Student: This site sets a mixed chemical problem. Helices of the target offer a greasy strip of isoleucine, leucine and valine, yet lysines and aspartates sit close by. How does a small binder satisfy both? The target is the pentacotripeptide-repeat region of a PRORP domain-containing protein from Pentapetalae.
Target sequence: MLEKGPEPNLISYSCLIDGYFKSQNLENAFELYEELLNRKISPNIVCYSILTDGLCKRGLMTEASLAFHCAKDRRLVPDVIAYAILILGYCKVGNVVEGQMWYERMLRDGIVPDDVMKTTIVEPYLKRD
The binder is a 63-residue minibinder with three helices.
Starting binder: MNEIQKWLASAQTEEEAERRFEEGQRRFMEAYERGELSERELAFNLLKNRVYFYAVMDRLARQ

Predicted starting complex, target first:
């Protein structure tokens, strides 16, 4: 249960959502996300990315990609981490082909990988040749 | 600058990566408490550090 200060904020919800996913309490994570929307706290790309990451860690890749698309439908601009979550998620469940497709989509959308993404995700999973 | 993530990515053992990840998270929380990060910047940096931590741990486990 969220500790009540003067007003709940995005950090509080993000931390609790992340914690519920880590403890495999998926139902509570989604309930808290719905509470965030009901309070008219506008989710930003980071909040959607925390949701997407939790889904990926559970192997729910269809749901994870839907969460990403929902963020875009709300006119949020995905950043490098939003793409990295999906790419890593697909690679970890063994679907490197889909991970590669998401990496190519990232590049088409004008998002450039940073050096850390290159060494920790791109080179280990996506390198061809 | 990705100093904390670069430090994390250079870890050569899982134990080292875990320590660096935890230190990074603590440093971001302290920076927020000092007013050096906005709420949004804190959430972004905590998430970014965690995503790269997972990537590093997976890489080290595959070695």
């Amino acid at each position: 249960m969220l500790e009540k200060g003067p007003e709940p904020n995005l950090i509080s919800y993000s931390c609790l959502i992340d914690g519920y996913f880590k403890s495999q309490n998926l139902e509570n994570a989604f309930e808290l996300y719905e509470e965030l929307l009901n309070r008219k706290i506008s989710p930003n790309i980071v909040c959607y990315s925390i949701l997407t990451d939790g889904l990926c860690k559970r192997g729910l890749m269809t749901e994870a990609s839907l969460a990403f698309h929902c963020a875009k439908d709300r006119r949020l601009v995905p950043d490098v981490i939003a793409y990295a979550i999906l790419i890593l998620g697909y690679c970890k469940v063994g679907n490197v082909v889909e991970g590669q497709m998401w990496y190519e989509r990232m590049l088409r959308d004008g998002i450039v990988p940073d050096d850390v993404m290159k060494t920790t995700i791109v080179e280990p999973y996506l390198k061809r040749d | 600058m990705n100093e904390i993530q670069k430090w994390l990515a250079s870890a050569q053992t899982e134990e080292e990566a875990e320590r660096r990840f935890e230190e990074g998270q603590r440093r971001f929380m302290e920076a927020y408490e000092r007013g050096e990060l906005s709420e949004r910047e804190l959430a972004f940096n905590l998430l970014k550090n965690r995503v790269y931590f997972y990537a590093v741990m997976d890489r080290l486990a595959r070695q």

Tutor: Mostly with its third helix. There F44, L47, V51 and Y52 meet greasy target residues such as I81 and I85, while K48 pairs with the target's D114 and R50 with its D18. Helix 1 adds a smaller contact at the target's V116. Everything here, structures and outcomes alike, is computed; nobody has measured binding. Each design is compared with the best so far, the reference, and replaces it only if it is predicted to do better.

Student: Start on helix 1. Does Q5->F reduce the binder's affinity for the target?

Tutor: No, affinity is predicted to increase, so F5 joins the reference. Q5 rests against the target's V116. F5 itself only grazes that valine, but the binder's A9 now packs there. A greasy aromatic ring probably suits this surface better than a polar amide, though the contacts explain the gain only in part.

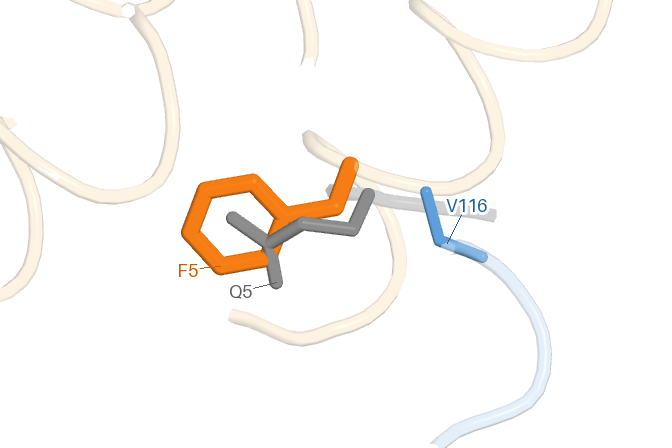
Close-up of Q5->F beside the target's V116, with the old side chain in gray, the new one orange and the target blue. Throughout, dashed lines are the polar contacts of just the one model drawn; the description keeps to bonds found in a majority of the models.

Student: Next, helix 3. Could you check whether K48->R gives the target a stronger partner than the reference?

Tutor: No, a weaker one, by prediction. R48 keeps both of K48's contacts, the packing on the target's I81 and the salt bridge with its D114. The one listed loss is elsewhere, where A9 leaves V116. Arginine is bulkier than lysine, which may matter, but these contacts don't settle it.

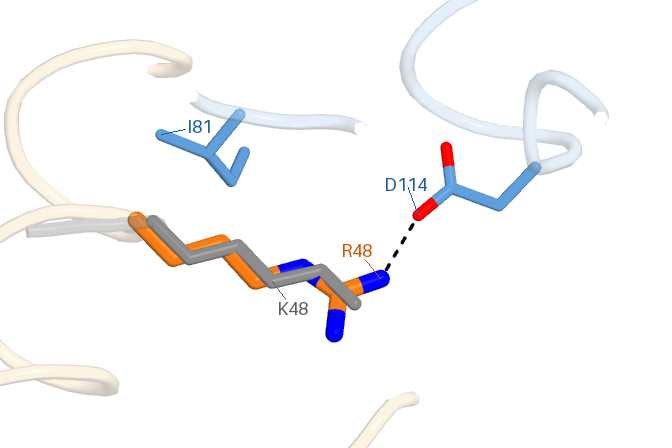
Close-up of K48->R with the target's I81 and D114.

Student: Back to helix 1. Is binding impaired by F5->M?

Tutor: Yes, impaired, according to the model. F5 at least brushes the target's V116, whereas M5 has no reliably predicted position. Methionine is greasy too, so the aromatic ring itself may be what helps here.

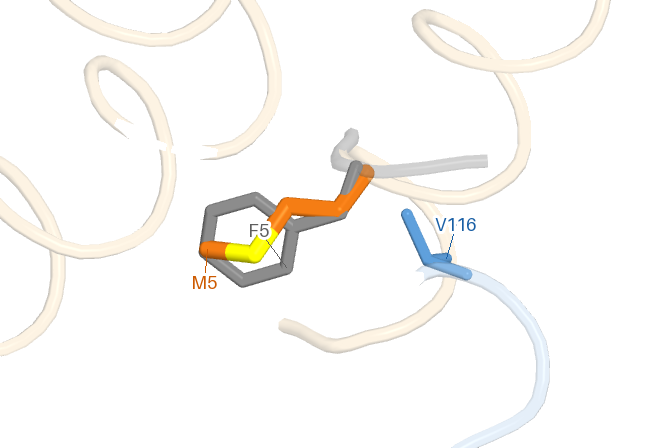
Close-up of F5->M near the target's V116.

Student: If the binder carried E39->L, at the start of helix 3, would its binding get stronger?

Tutor: No, it would weaken instead, and the predicted drop is large. E39 hydrogen-bonds to the target's N9 and packs on its I11. L39 cannot be placed with confidence. Leucine's side chain can't hydrogen-bond, so losing that polar link is a likely part of the cost.

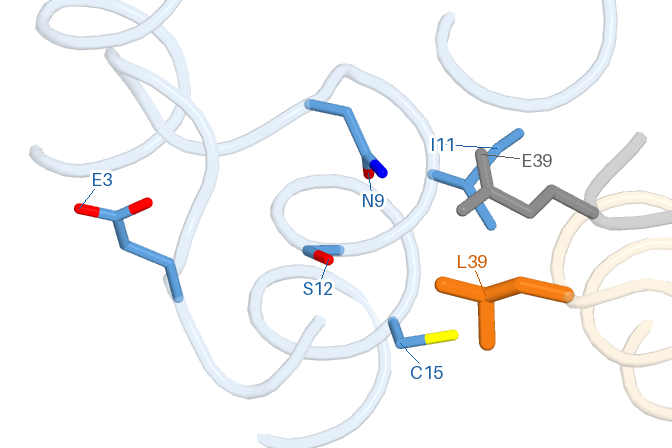
Close-up of E39->L with the target's E3, N9, I11, S12 and C15.

Student: Is binding lost with F44->M, also on helix 3?

Tutor: Yes, binding is predicted to decline. F44 spans the target's V46 and I81; M44 keeps V46 but gives up I81. A9 also loses V116. R50 no longer sits near the target's K57, a like charge, but that relief doesn't rescue the design. Methionine lacks the broad aromatic face that probably serves two greasy neighbors at once.

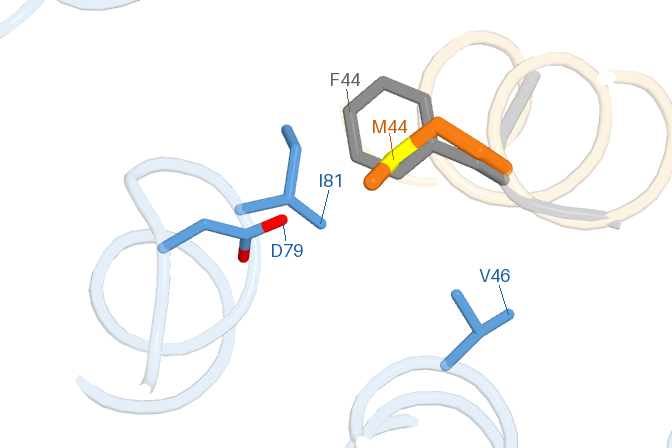
Close-up of F44->M with the target's V46, D79 and I81.

Student: Now a pair, Y32->H + R50->H, on helices 2 and 3. Does it reduce the binder's affinity for the target?

Tutor: Yes, affinity is expected to decrease. Position 32 has no steady target contact before or after. R50 gives up its salt bridge with the target's D18, and H50 instead packs on F21 and hydrogen-bonds to K57. Y52 gains packing on D114, but E39 loses its hydrogen bond to N9 and L47 its contact with S49. Histidine carries less positive charge than arginine, a plausible cost beside D18, but the two changes can't be separated.

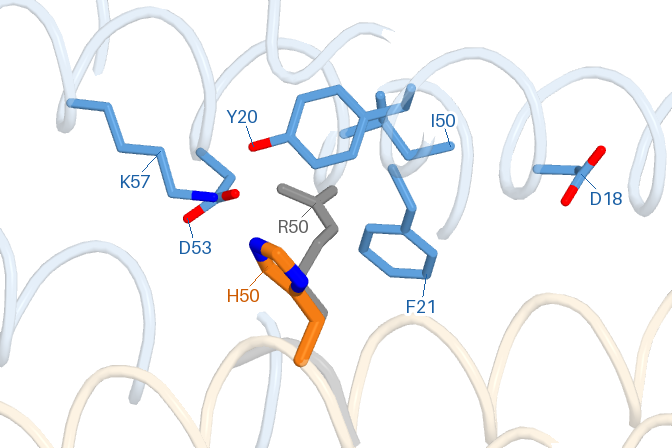
Close-up of R50->H with the target's D18, Y20, F21, I50, D53 and K57.

Student: Farther along helix 3, could you check whether D58->Y makes a stronger partner than the reference?

Tutor: No, a weaker one is predicted. D58 packs on the target's K92 and hydrogen-bonds to its Y125. Y58 touches both residues but only by packing. F5 now packs on V116 while A9 leaves it, and R59's backbone gains a hydrogen bond to Y125. Those gains don't compensate, perhaps because a negative charge beside a lysine has been lost.

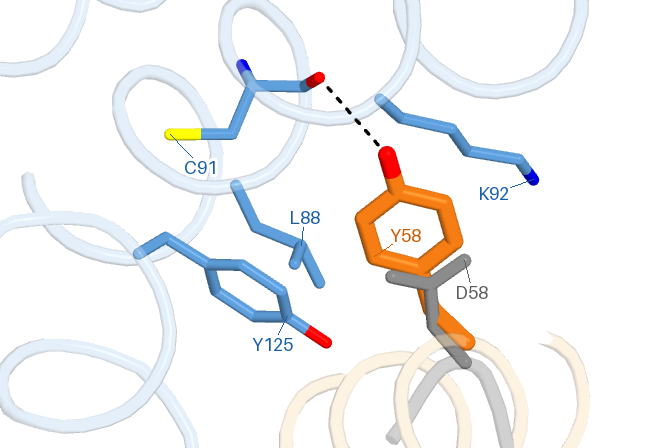
Close-up of D58->Y with the target's L88, C91, K92 and Y125.

Student: Is binding impaired by A55->Y, in the same helix?

Tutor: Yes, severely, in the model's view. A55 nestles against the target's L88, T120 and I121. Y55 gets no dependable placement. Tyrosine is far larger than alanine, so crowding is the likely reason.

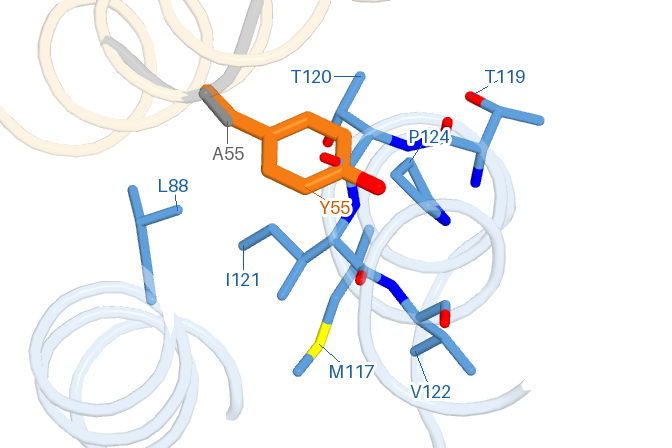
Close-up of A55->Y, laid onto the earlier design's pose, with the target's L88, M117, T119, T120, I121, V122 and P124.

Student: If the binder carried Y32->G, on helix 2, would its binding get stronger?

Tutor: No, it would be expected to weaken. Neither Y32 nor G32 holds a steady target contact, so the effect is indirect. Y52 gains packing on D114 and R50 moves away from K57, but E39 loses its hydrogen bond to N9. Glycine removes the whole side chain, which may matter inside the binder; the contacts don't prove it.

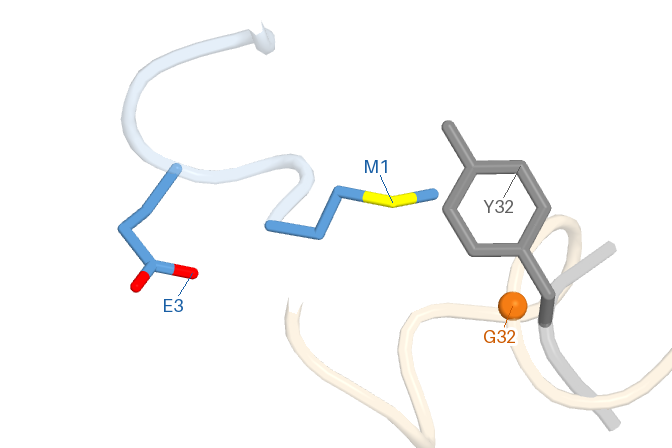
Close-up of Y32->G with the target's M1 and E3.

Student: Is binding lost with R40->A + R62->E, near the two ends of helix 3?

Tutor: Yes, a decline is predicted. R40 only skims the target's N44, and A40 has no secure contact. R62's side chain hydrogen-bonds to the backbone of P124 and packs on Y125, while E62 can't be placed reliably. Reversing the charge at 62 may hurt, but the pair leaves the blame unassigned.

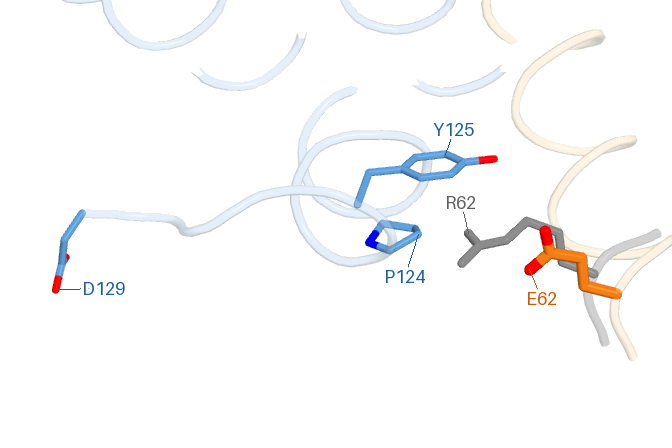
Close-up of R62->E with the target's P124, Y125 and D129.

Student: Does A55->L reduce the binder's affinity for the target?

Tutor: Yes, and the predicted decrease is large. A55's contacts with the target's L88, T120 and I121 give way to a side chain without a trustworthy position. Leucine is greasy like its surroundings, so size again looks like the problem.

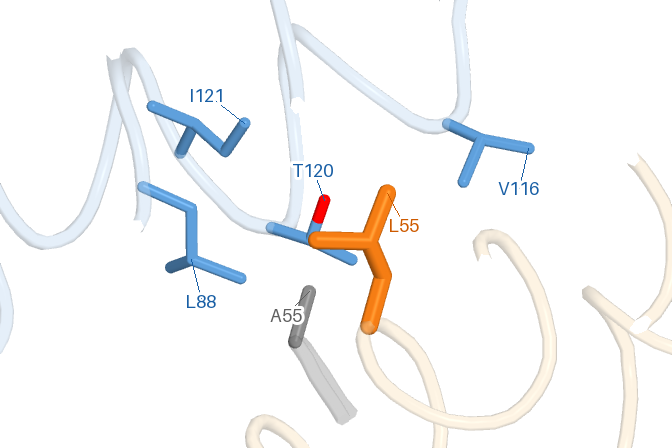
Close-up of A55->L with the target's L88, V116, T120 and I121.

Student: Could you check whether K6->H + R40->E, on helices 1 and 3, gives a stronger partner than the reference?

Tutor: Yes, a stronger partner by prediction, and both changes are carried forward. K6 merely grazes the target's D115 and V116; H6 packs on V116. R40 skims N44, whereas E40 packs on L10. R62 also gains a hydrogen bond to Y125. Histidine's aromatic ring may suit the valine, but the gain belongs to the pair.

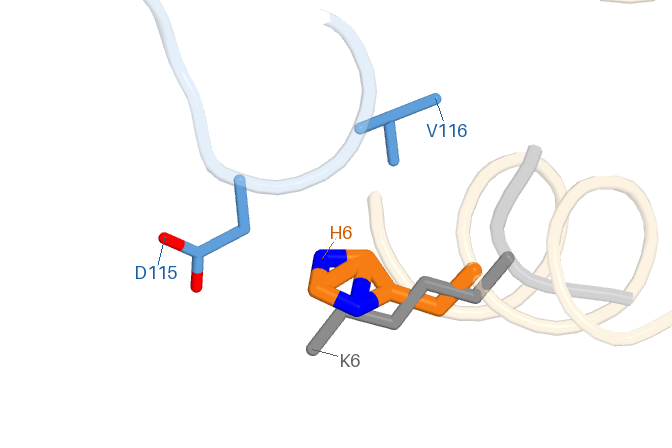
Close-up of K6->H with the target's D115 and V116.

Student: Is binding impaired by Y52->S, in the middle of helix 3?

Tutor: Yes, it's heavily impaired in the prediction. Y52 packs on the target's I81, V116 and M117 and hydrogen-bonds to its D114. S52 has no confident placement. Serine keeps a hydroxyl but loses the aromatic ring, so the lost bulk probably matters most.

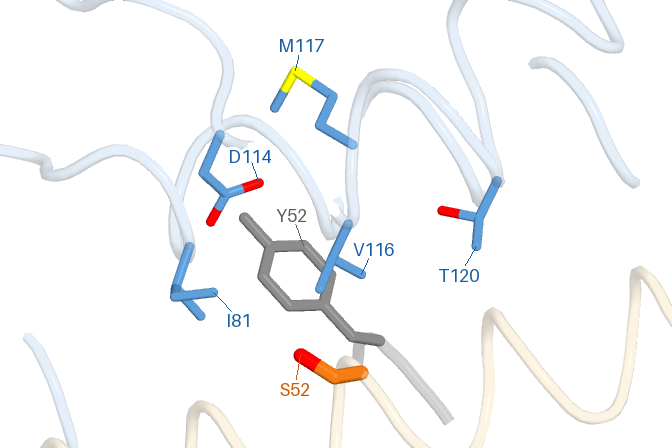
Close-up of Y52->S with the target's I81, D114, V116, M117 and T120.

Student: If the binder carried Y54->D, two residues along, would its binding get stronger?

Tutor: Yes, the model expects it to get stronger, and D54 enters the reference. Y54 packs on the target's K57, while D54 forms a salt bridge with it. There is friction too: D54 lies near the target's D53, and R50 near its K22, both pairs of like charge. The opposite charge facing K57 probably outweighs that.

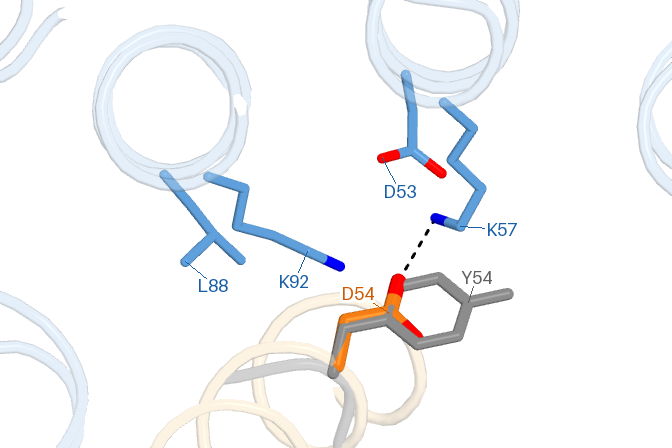
Close-up of Y54->D with the target's D53, K57, L88 and K92.

Student: Is binding lost with H6->Y, back on helix 1?

Tutor: No, it's preserved; the two are predicted to be about equal, so H6 stays in the reference. H6 packs on the target's V116. Y6 does so as well, and adds packing and a hydrogen bond to D115. Both side chains are aromatic, which may be why they trade evenly, though the extra contacts bring no predicted gain.

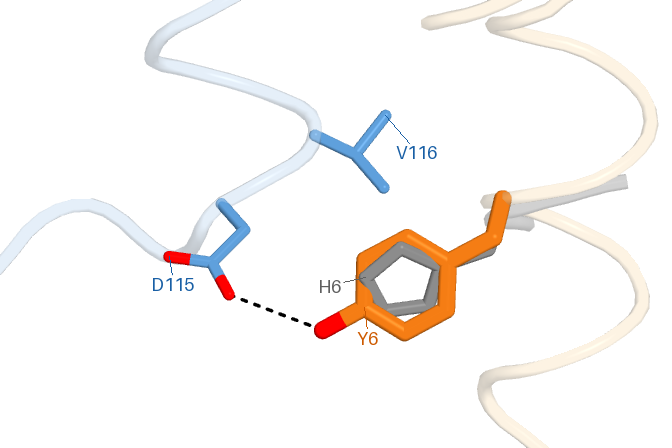
Close-up of H6->Y with the target's D115 and V116.

Student: Does E39->V + R62->L, on helix 3, reduce the binder's affinity for the target?

Tutor: Yes, a decrease is predicted. E39 packs on the target's I11, whereas V39 turns to Y13. L62 still packs on Y125, as R62 does, but D58 loses its hydrogen bond to that tyrosine. Two charged side chains become greasy at once, a plausible cost that can't be divided between them.

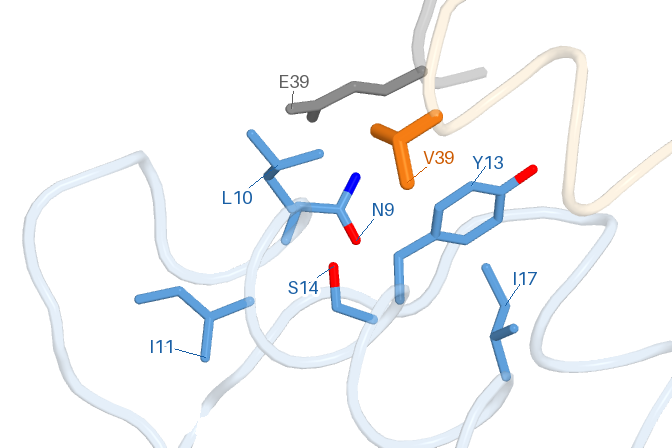
Close-up of E39->V with the target's N9, L10, I11, Y13, S14 and I17.

Student: Could you check whether F5->D + V56->Y, on helices 1 and 3, makes a stronger partner than the reference?

Tutor: No, a much weaker one is predicted. F5 brushes the target's V116 and V56 packs on its T120; neither replacement is placed with confidence. A charged group near valine and a bulky ring in place of V56 could each do harm, and the pair doesn't say which dominates.

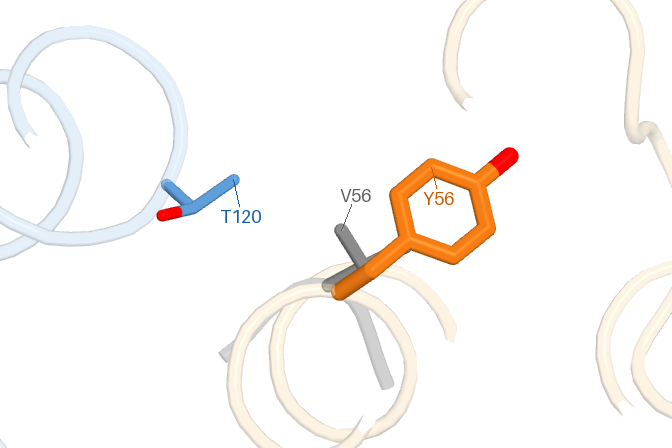
Close-up of V56->Y with the target's T120.

Student: Is binding impaired by E40->M, on helix 3?

Tutor: Yes, strongly, by prediction. E40 just touches the target's I11 and N44, while M40 packs on I11. More greasy contact comes with a much worse result, so the contacts don't explain it. Losing the negative charge may be involved.

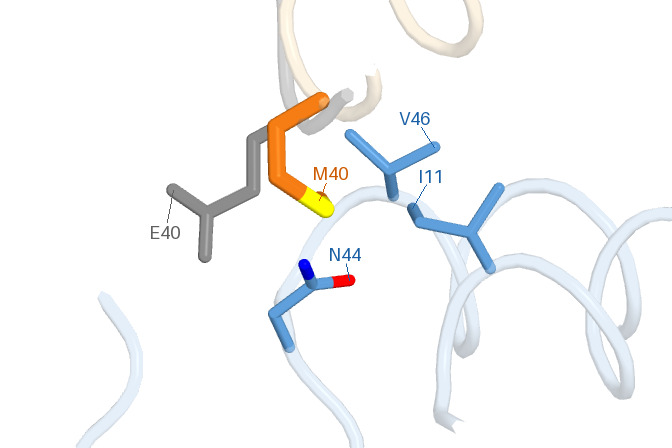
Close-up of E40->M with the target's I11, N44 and V46.

Student: So which design comes out best overall?

Tutor: The one carrying Q5->F, K6->H, R40->E and Y54->D, predicted to bind far better than the starting binder.
Final binder: MNEIFHWLASAQTEEEAERRFEEGQRRFMEAYERGELSEEELAFNLLKNRVYFDAVMDRLARQ

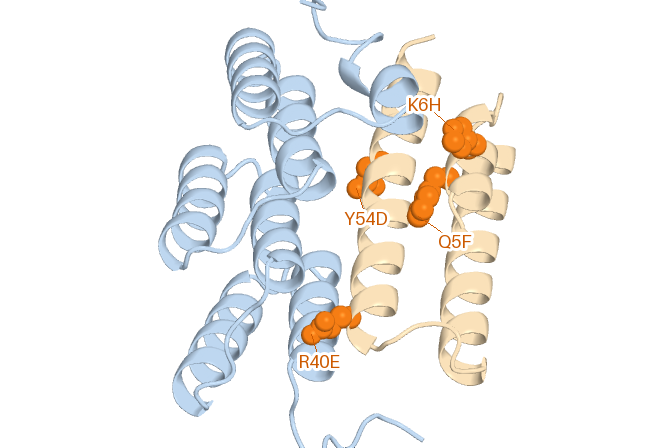
The whole final complex, target pale blue and binder pale orange, with the side chains that differ from the start as orange spheres.

Student: What does this target want from a binder, then?

Tutor: The predictions favor a third helix that carries most of the interface. At 44, keep a phenylalanine across the target's V46 and I81. At 52, keep a tyrosine, which meets I81, V116 and M117 and hydrogen-bonds to D114. At 55, stay small, since both leucine and tyrosine fare far worse beside L88, T120 and I121.

Charge matters around that core. Lysine is favored over arginine at 48, facing D114. Acids are favored at 54, near K57, and at 58, near K92. Glutamate is favored at 39, where leucine is far worse and valine does poorly in a pair. At 40, glutamate clearly beats methionine, though its arrival is tied to the change at 6. Arginine at 50 and 62 looks worth keeping, but every test there came in a pair.

On helix 1, phenylalanine is favored at 5 over glutamine and methionine, and histidine or tyrosine serves equally at 6. Keep Y32 as well, even without a steady target contact. Above all, avoid bulk at 55, and don't assume that an added greasy contact is a gain: E40->M adds one and is predicted to be far worse.